The target was a DNA alkylation repair protein from Candidatus Gottesmanbacteria.

Target sequence: MNIKFERDTLLGQLKSNSRVAVSKLRTIARNWVRENKEIDSKTFIELLDLLYSGPSREEKVLASMIVGLFPTHLVTLKEARLDLWLGQLAGWEEVDSVCDEIDIWFRADQKGREHLLRVWNRHSQIEKRRASLVVLCSSVSKDSSVYLADLSFECIDILKGETHAMITKAISWLLRSLIKYHKNEVEKYLKQNAATLPKIAVREVARKLETGKK

Starting binder: MKLTKEQAKVILDSLEKAARNGDSKEMKELIAEMKKALKSDDEDFEKQLKKFQKFYLDILADR

All structures and binding effects described here were computed, not measured.

## Candidate 1: I11Q

The mutation I11Q, in the binder's first helix, made binding less likely by the model. Neither version could be placed reliably on the target, so contacts could not explain the difference. The starting binder remained the current lead.

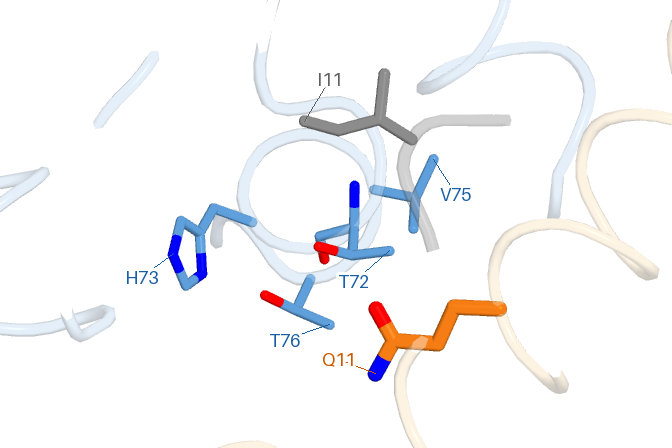
Binder mutation I11Q near target T72, V75 and T76, with the old binder laid onto the new pose (old side chain gray, new one orange, target residues blue). Dashes in these pictures mark polar contacts in a single prediction; some don't hold up in repeat predictions, and the text doesn't count them.

## Candidate 2: S14V and A61V

With S14V in helix 1 and A61V in helix 3, the model judged binding more likely, and this candidate became the current lead. A well-defined complex emerged, with binder V14 against target I104 and binder V61 against target R30, V33 and R34. Added nonpolar surface probably helped seat the helices, although neither mutation was tested alone.

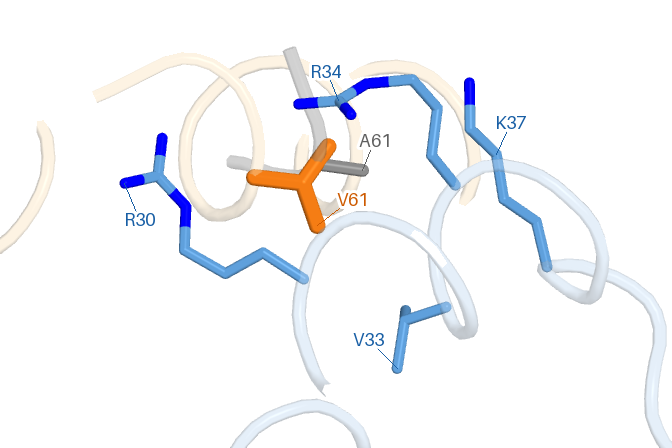
Binder mutation A61V beside target R30, V33, R34 and K37.

## Candidate 3: R63V

R63V, at the binder's C-terminus, left the modelled likelihood of binding about the same and was not kept. Binder R63 had made a backbone hydrogen bond to target R30, whereas valine found no lasting contact. That bond apparently contributed little.

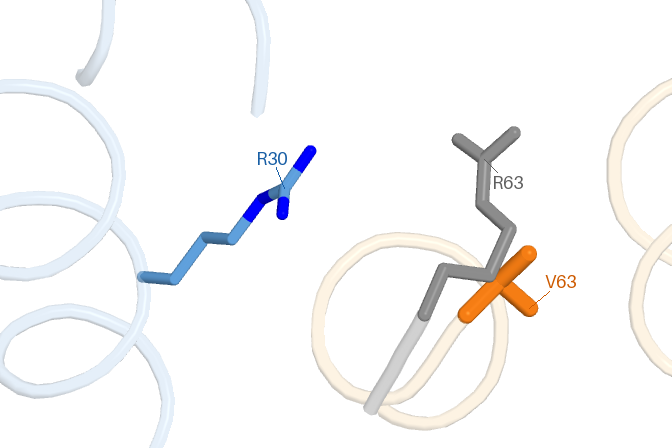
Binder mutation R63V with target R30.

## Candidate 4: V14H and L15V

The helix 1 pair V14H and L15V gave a candidate predicted to be more likely to bind, and both were retained. Binder H14 rested on target I104 as valine had, while position 15 made no consistent contact before or after.

Elsewhere, binder Y56 gained hydrogen bonds to target T72 and binder L60 met target P71, though binder V61 left target R30. This suggested a favorable adjustment of helix 3, which could not be assigned to either mutation.

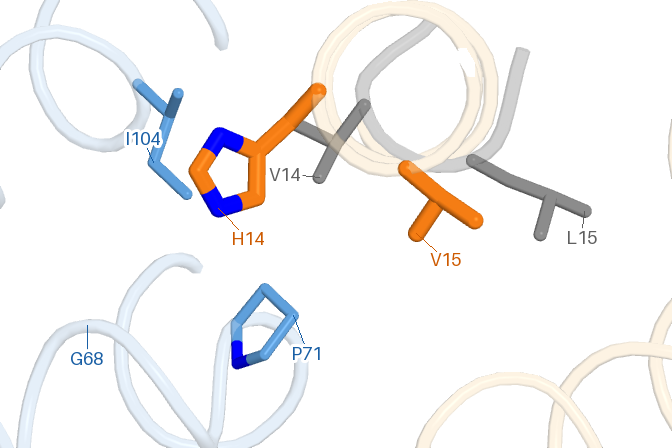
Binder mutations V14H and L15V with target G68, P71 and I104.

## Candidate 5: I11L

I11L lowered the predicted chance of binding and was discarded. From helix 1, isoleucine had touched target P71, T72 and V75. Leucine no longer reached V75, and binder Y56 lost its hydrogen bond to the target T72 backbone. Since these side chains are isomers, the difference probably lay in how their branching fitted the surface.

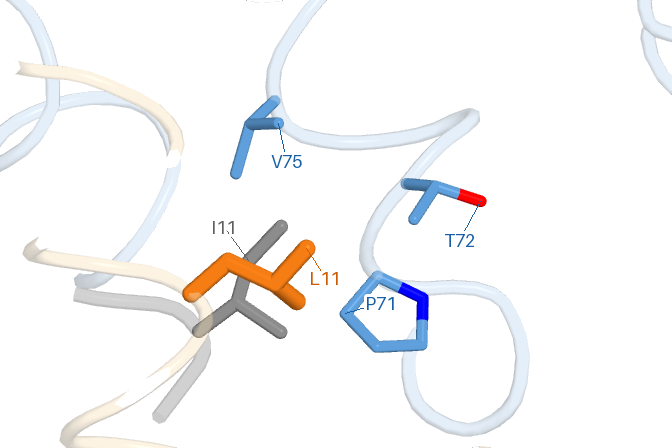
Binder mutation I11L beside target P71, T72 and V75.

## Candidate 6: L60F

After L60F in helix 3, the binder was far less likely to bind by the model, so the current lead kept leucine. That leucine had lain against target P71, but the mutant had no dependable placement. The larger, rigid ring may have been hard to accommodate in the interface as it then stood.

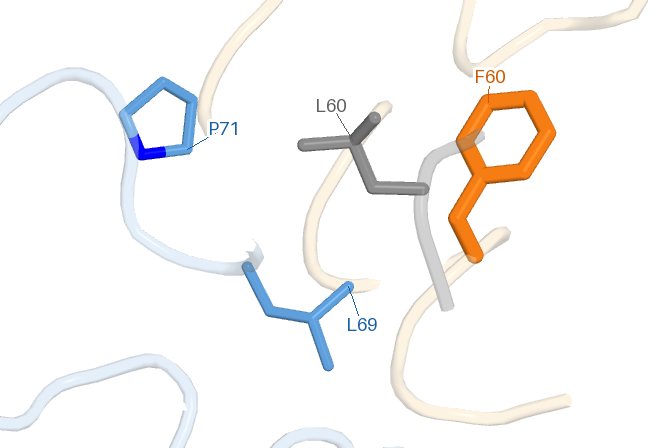
Binder mutation L60F near target L69 and P71, with the variant laid onto the earlier design's pose.

## Candidate 7: L3N and R63P

Combining L3N and R63P, at opposite ends of the binder, made predicted binding much less likely, and neither was kept. Binder L3 had leaned on target T72, whereas asparagine only grazed target A108 and D109. Proline lost the backbone hydrogen bond to target R30, though it also removed a nearby like charge. Binder Y56 lost its bond to the target T72 backbone.

The earlier tolerance of R63V cast suspicion on L3N, but proline constrains a backbone as valine does not, so either mutation could have been responsible.

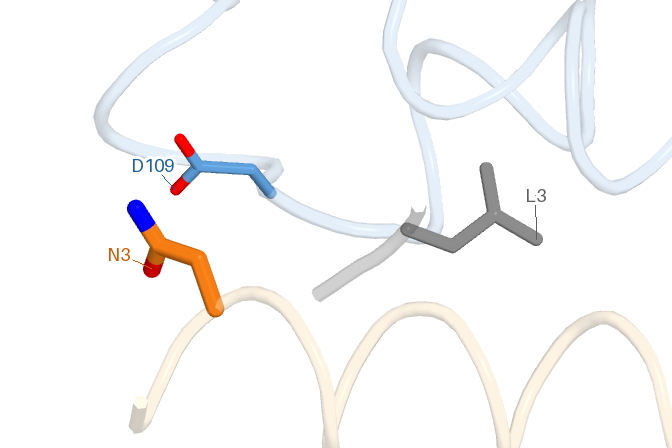
Binder mutation L3N near target D109, with the old binder laid onto the new pose.

## Candidate 8: L57R

The model rated L57R, in helix 3, less likely to bind, and it was set aside. Arginine preserved leucine's contacts with target K37 and F70, reached target V33 and hydrogen-bonded to the K37 backbone. These gains did not explain the decline, which may have reflected the cost of partly burying a positive charge beside a lysine.

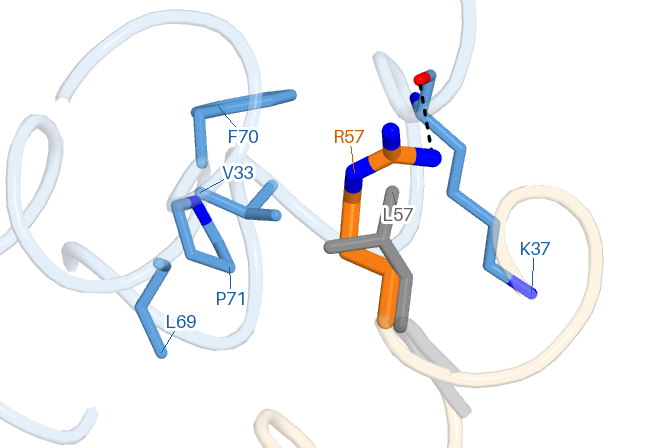
Binder mutation L57R among target V33, K37 and F70.

## Candidate 9: Q7M and L57I

Together, Q7M in helix 1 and L57I in helix 3 raised the modelled likelihood of binding and entered the current lead. Methionine kept glutamine's contact with target V75 and extended to target A108, both nonpolar partners. Isoleucine, like leucine, sat against target K37 and F70.

Binder M1 traded contact with target T72 for a backbone-to-backbone hydrogen bond with target T76, which binder L3 now touched too. Binder V61 regained target R30. The share owed to each mutation remained unknown.

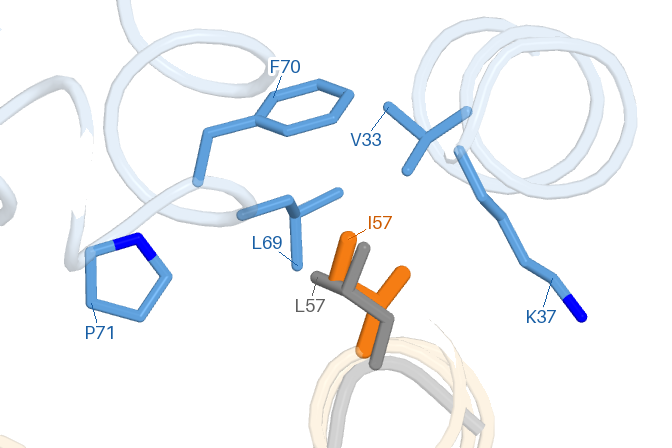
Binder mutation L57I among target V33, K37 and F70.

## Candidate 10: V10L and I11K

A candidate carrying V10L and I11K in helix 1 was far less likely to bind, according to the model, and was dropped. Binder V10 had contacted target I104, R107 and A108, and binder I11 had covered target P71, T72 and V75. Afterward, no reliable complex was predicted. A charge on that largely nonpolar patch was a plausible cause, though V10L may have contributed.

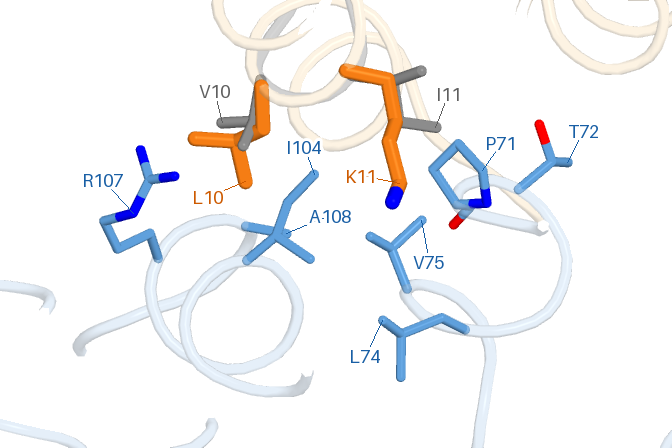
Binder mutations V10L and I11K near target P71, V75, I104 and A108, with the variant laid onto the earlier design's pose.

## Candidate 11: L3M

L3M, in the N-terminal loop, improved the predicted odds of binding and was carried forward. Where leucine had touched only target T76, methionine spanned T72 and T76. Its flexible, nonpolar chain apparently outweighed the contacts lost between binder M7 and target V75 and between binder V10 and target R107.

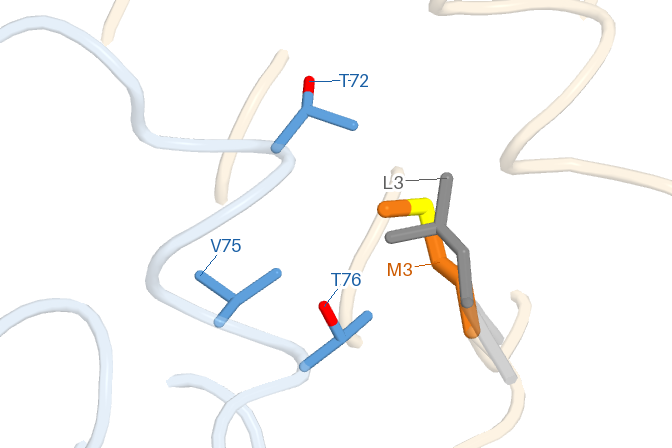
Binder mutation L3M beside target T72, V75 and T76.

## Candidate 12: K17R and R63V

Pairing K17R in helix 1 with R63V made binding less likely in the model, leaving the current lead unchanged. Unlike lysine, binder R17 engaged target K142 and hydrogen-bonded to its backbone. Binder position 63 only brushed target R30 either way.

Some packing returned at target V75 and R107, but binder M1 lost its hydrogen bond to target T76, binder M3 left T76, and binder Q53 lost its bond to the target K37 backbone. Those losses may have dominated, whichever mutation caused them.

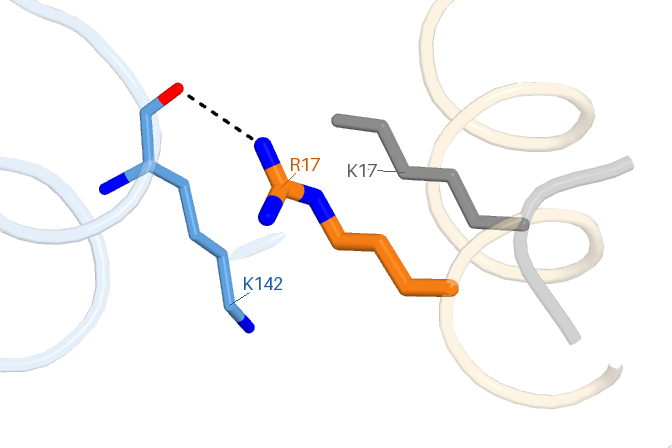
Binder mutation K17R with target K142.

## Candidate 13: Q53E

By the model, Q53E in helix 3 left the binder less likely to bind, so glutamine stayed. Its hydrogen bond to the target K37 backbone gave way to packing against target T72, and binder M3 slipped off target T76. Gains at target V75 and R107 did not compensate. Glutamate's charged side chain cannot donate a hydrogen bond as an amide can, which probably mattered here.

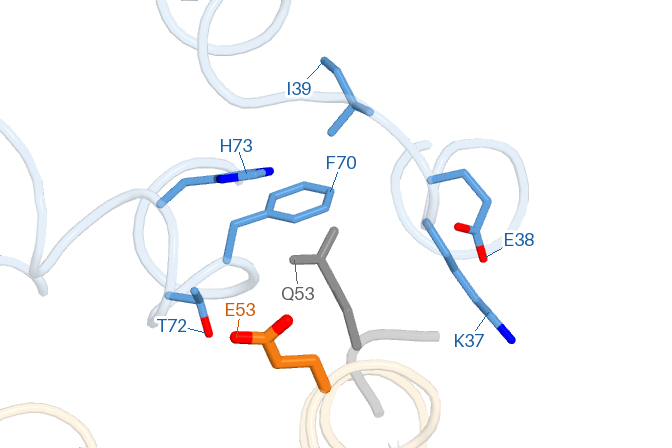
Binder mutation Q53E among target K37, E38, F70 and T72.

## Candidate 14: L60F

Introduced into the current lead, L60F this time made the binder more likely to bind by the model, and it was adopted. Phenylalanine gave up leucine's contact with target P71 and only skimmed target L69, so its own contacts did not explain the gain.

Binder M3 and M7 picked up target V75, and binder V10 moved from target I104 to R107. Binder Y56 lost a hydrogen bond to target T72, while binder Q53 bonded to target L69 and T72 rather than K37. The mutations acquired since candidate 6 (L3M, Q7M and L57I) may have let the interface settle around the ring.

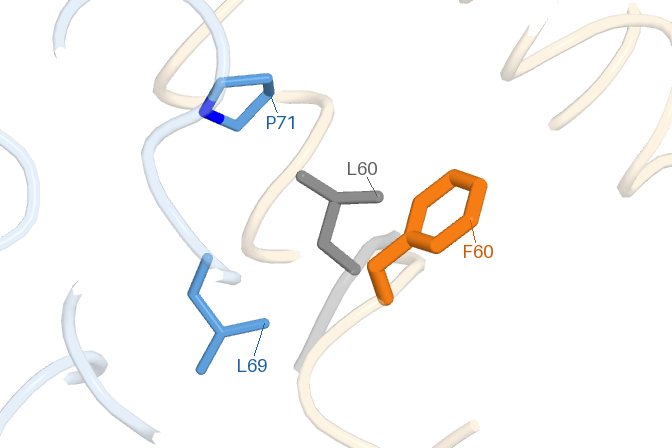
Binder mutation L60F beside target L69 and P71.

## Candidate 15: Q53H

Q53H sharply reduced the predicted likelihood of binding and was rejected. Glutamine had hydrogen-bonded to the backbones of target L69 and T72. Histidine bonded to the target K37 backbone instead, while keeping contact with target F70 and a bond to the T72 side chain. Binder V61 gained target V33 but lost its backbone bond to target R30. The ring probably could not reproduce the geometry of glutamine's flexible amide.

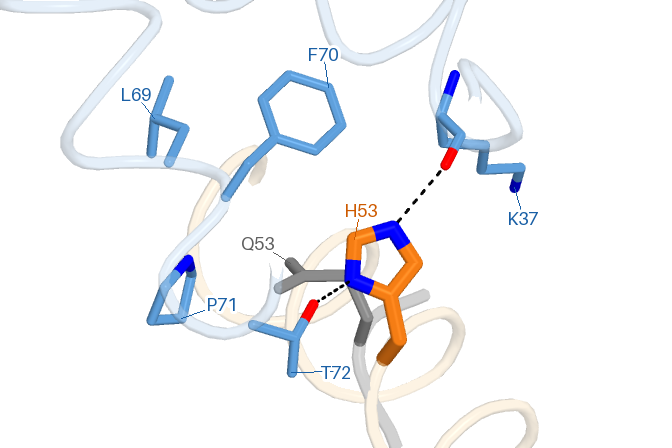
Binder mutation Q53H among target K37, L69, F70 and T72.

## The resulting design

Candidate 14 was the best overall, far more likely to bind than the starting binder by the model, and its interface was predicted with confidence. It carried L3M, Q7M, S14H, L15V, L57I, L60F and A61V.

Final binder: MKMTKEMAKVILDHVEKAARNGDSKEMKELIAEMKKALKSDDEDFEKQLKKFQKFYIDIFVDR

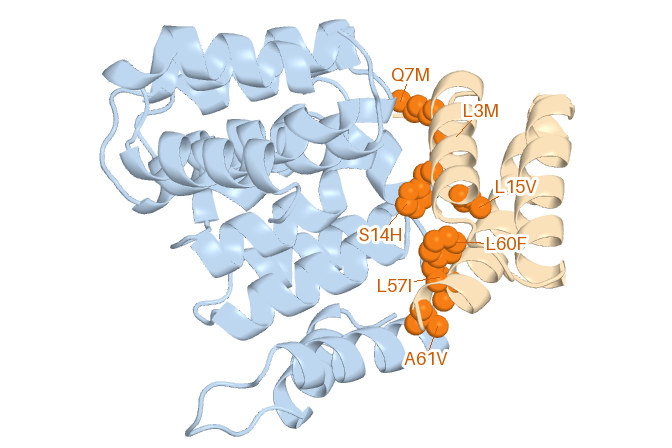
The final complex, with the target pale blue, the binder pale orange and side chains that differ from the start as orange spheres.

The predictions favored nonpolar coverage of target P71, T72, V75 and T76, with isoleucine at binder position 11 and methionine at 3. At binder position 53 they preferred glutamine, a neutral hydrogen-bonding partner for the target backbone. Binder M7, H14, I57 and V61 supplied further packing, although each arrived in a paired change. Around this core, binder D13, K54, D58 and D62 formed modelled salt bridges with target R107, E38, K37 and R34, respectively, but were never varied.

The predictions disfavored glutamine or leucine at binder position 11, glutamate or histidine at 53, and arginine at 57, where a branched nonpolar side chain fared better. They favored phenylalanine at 60 only in the binder that already carried M3, M7 and I57.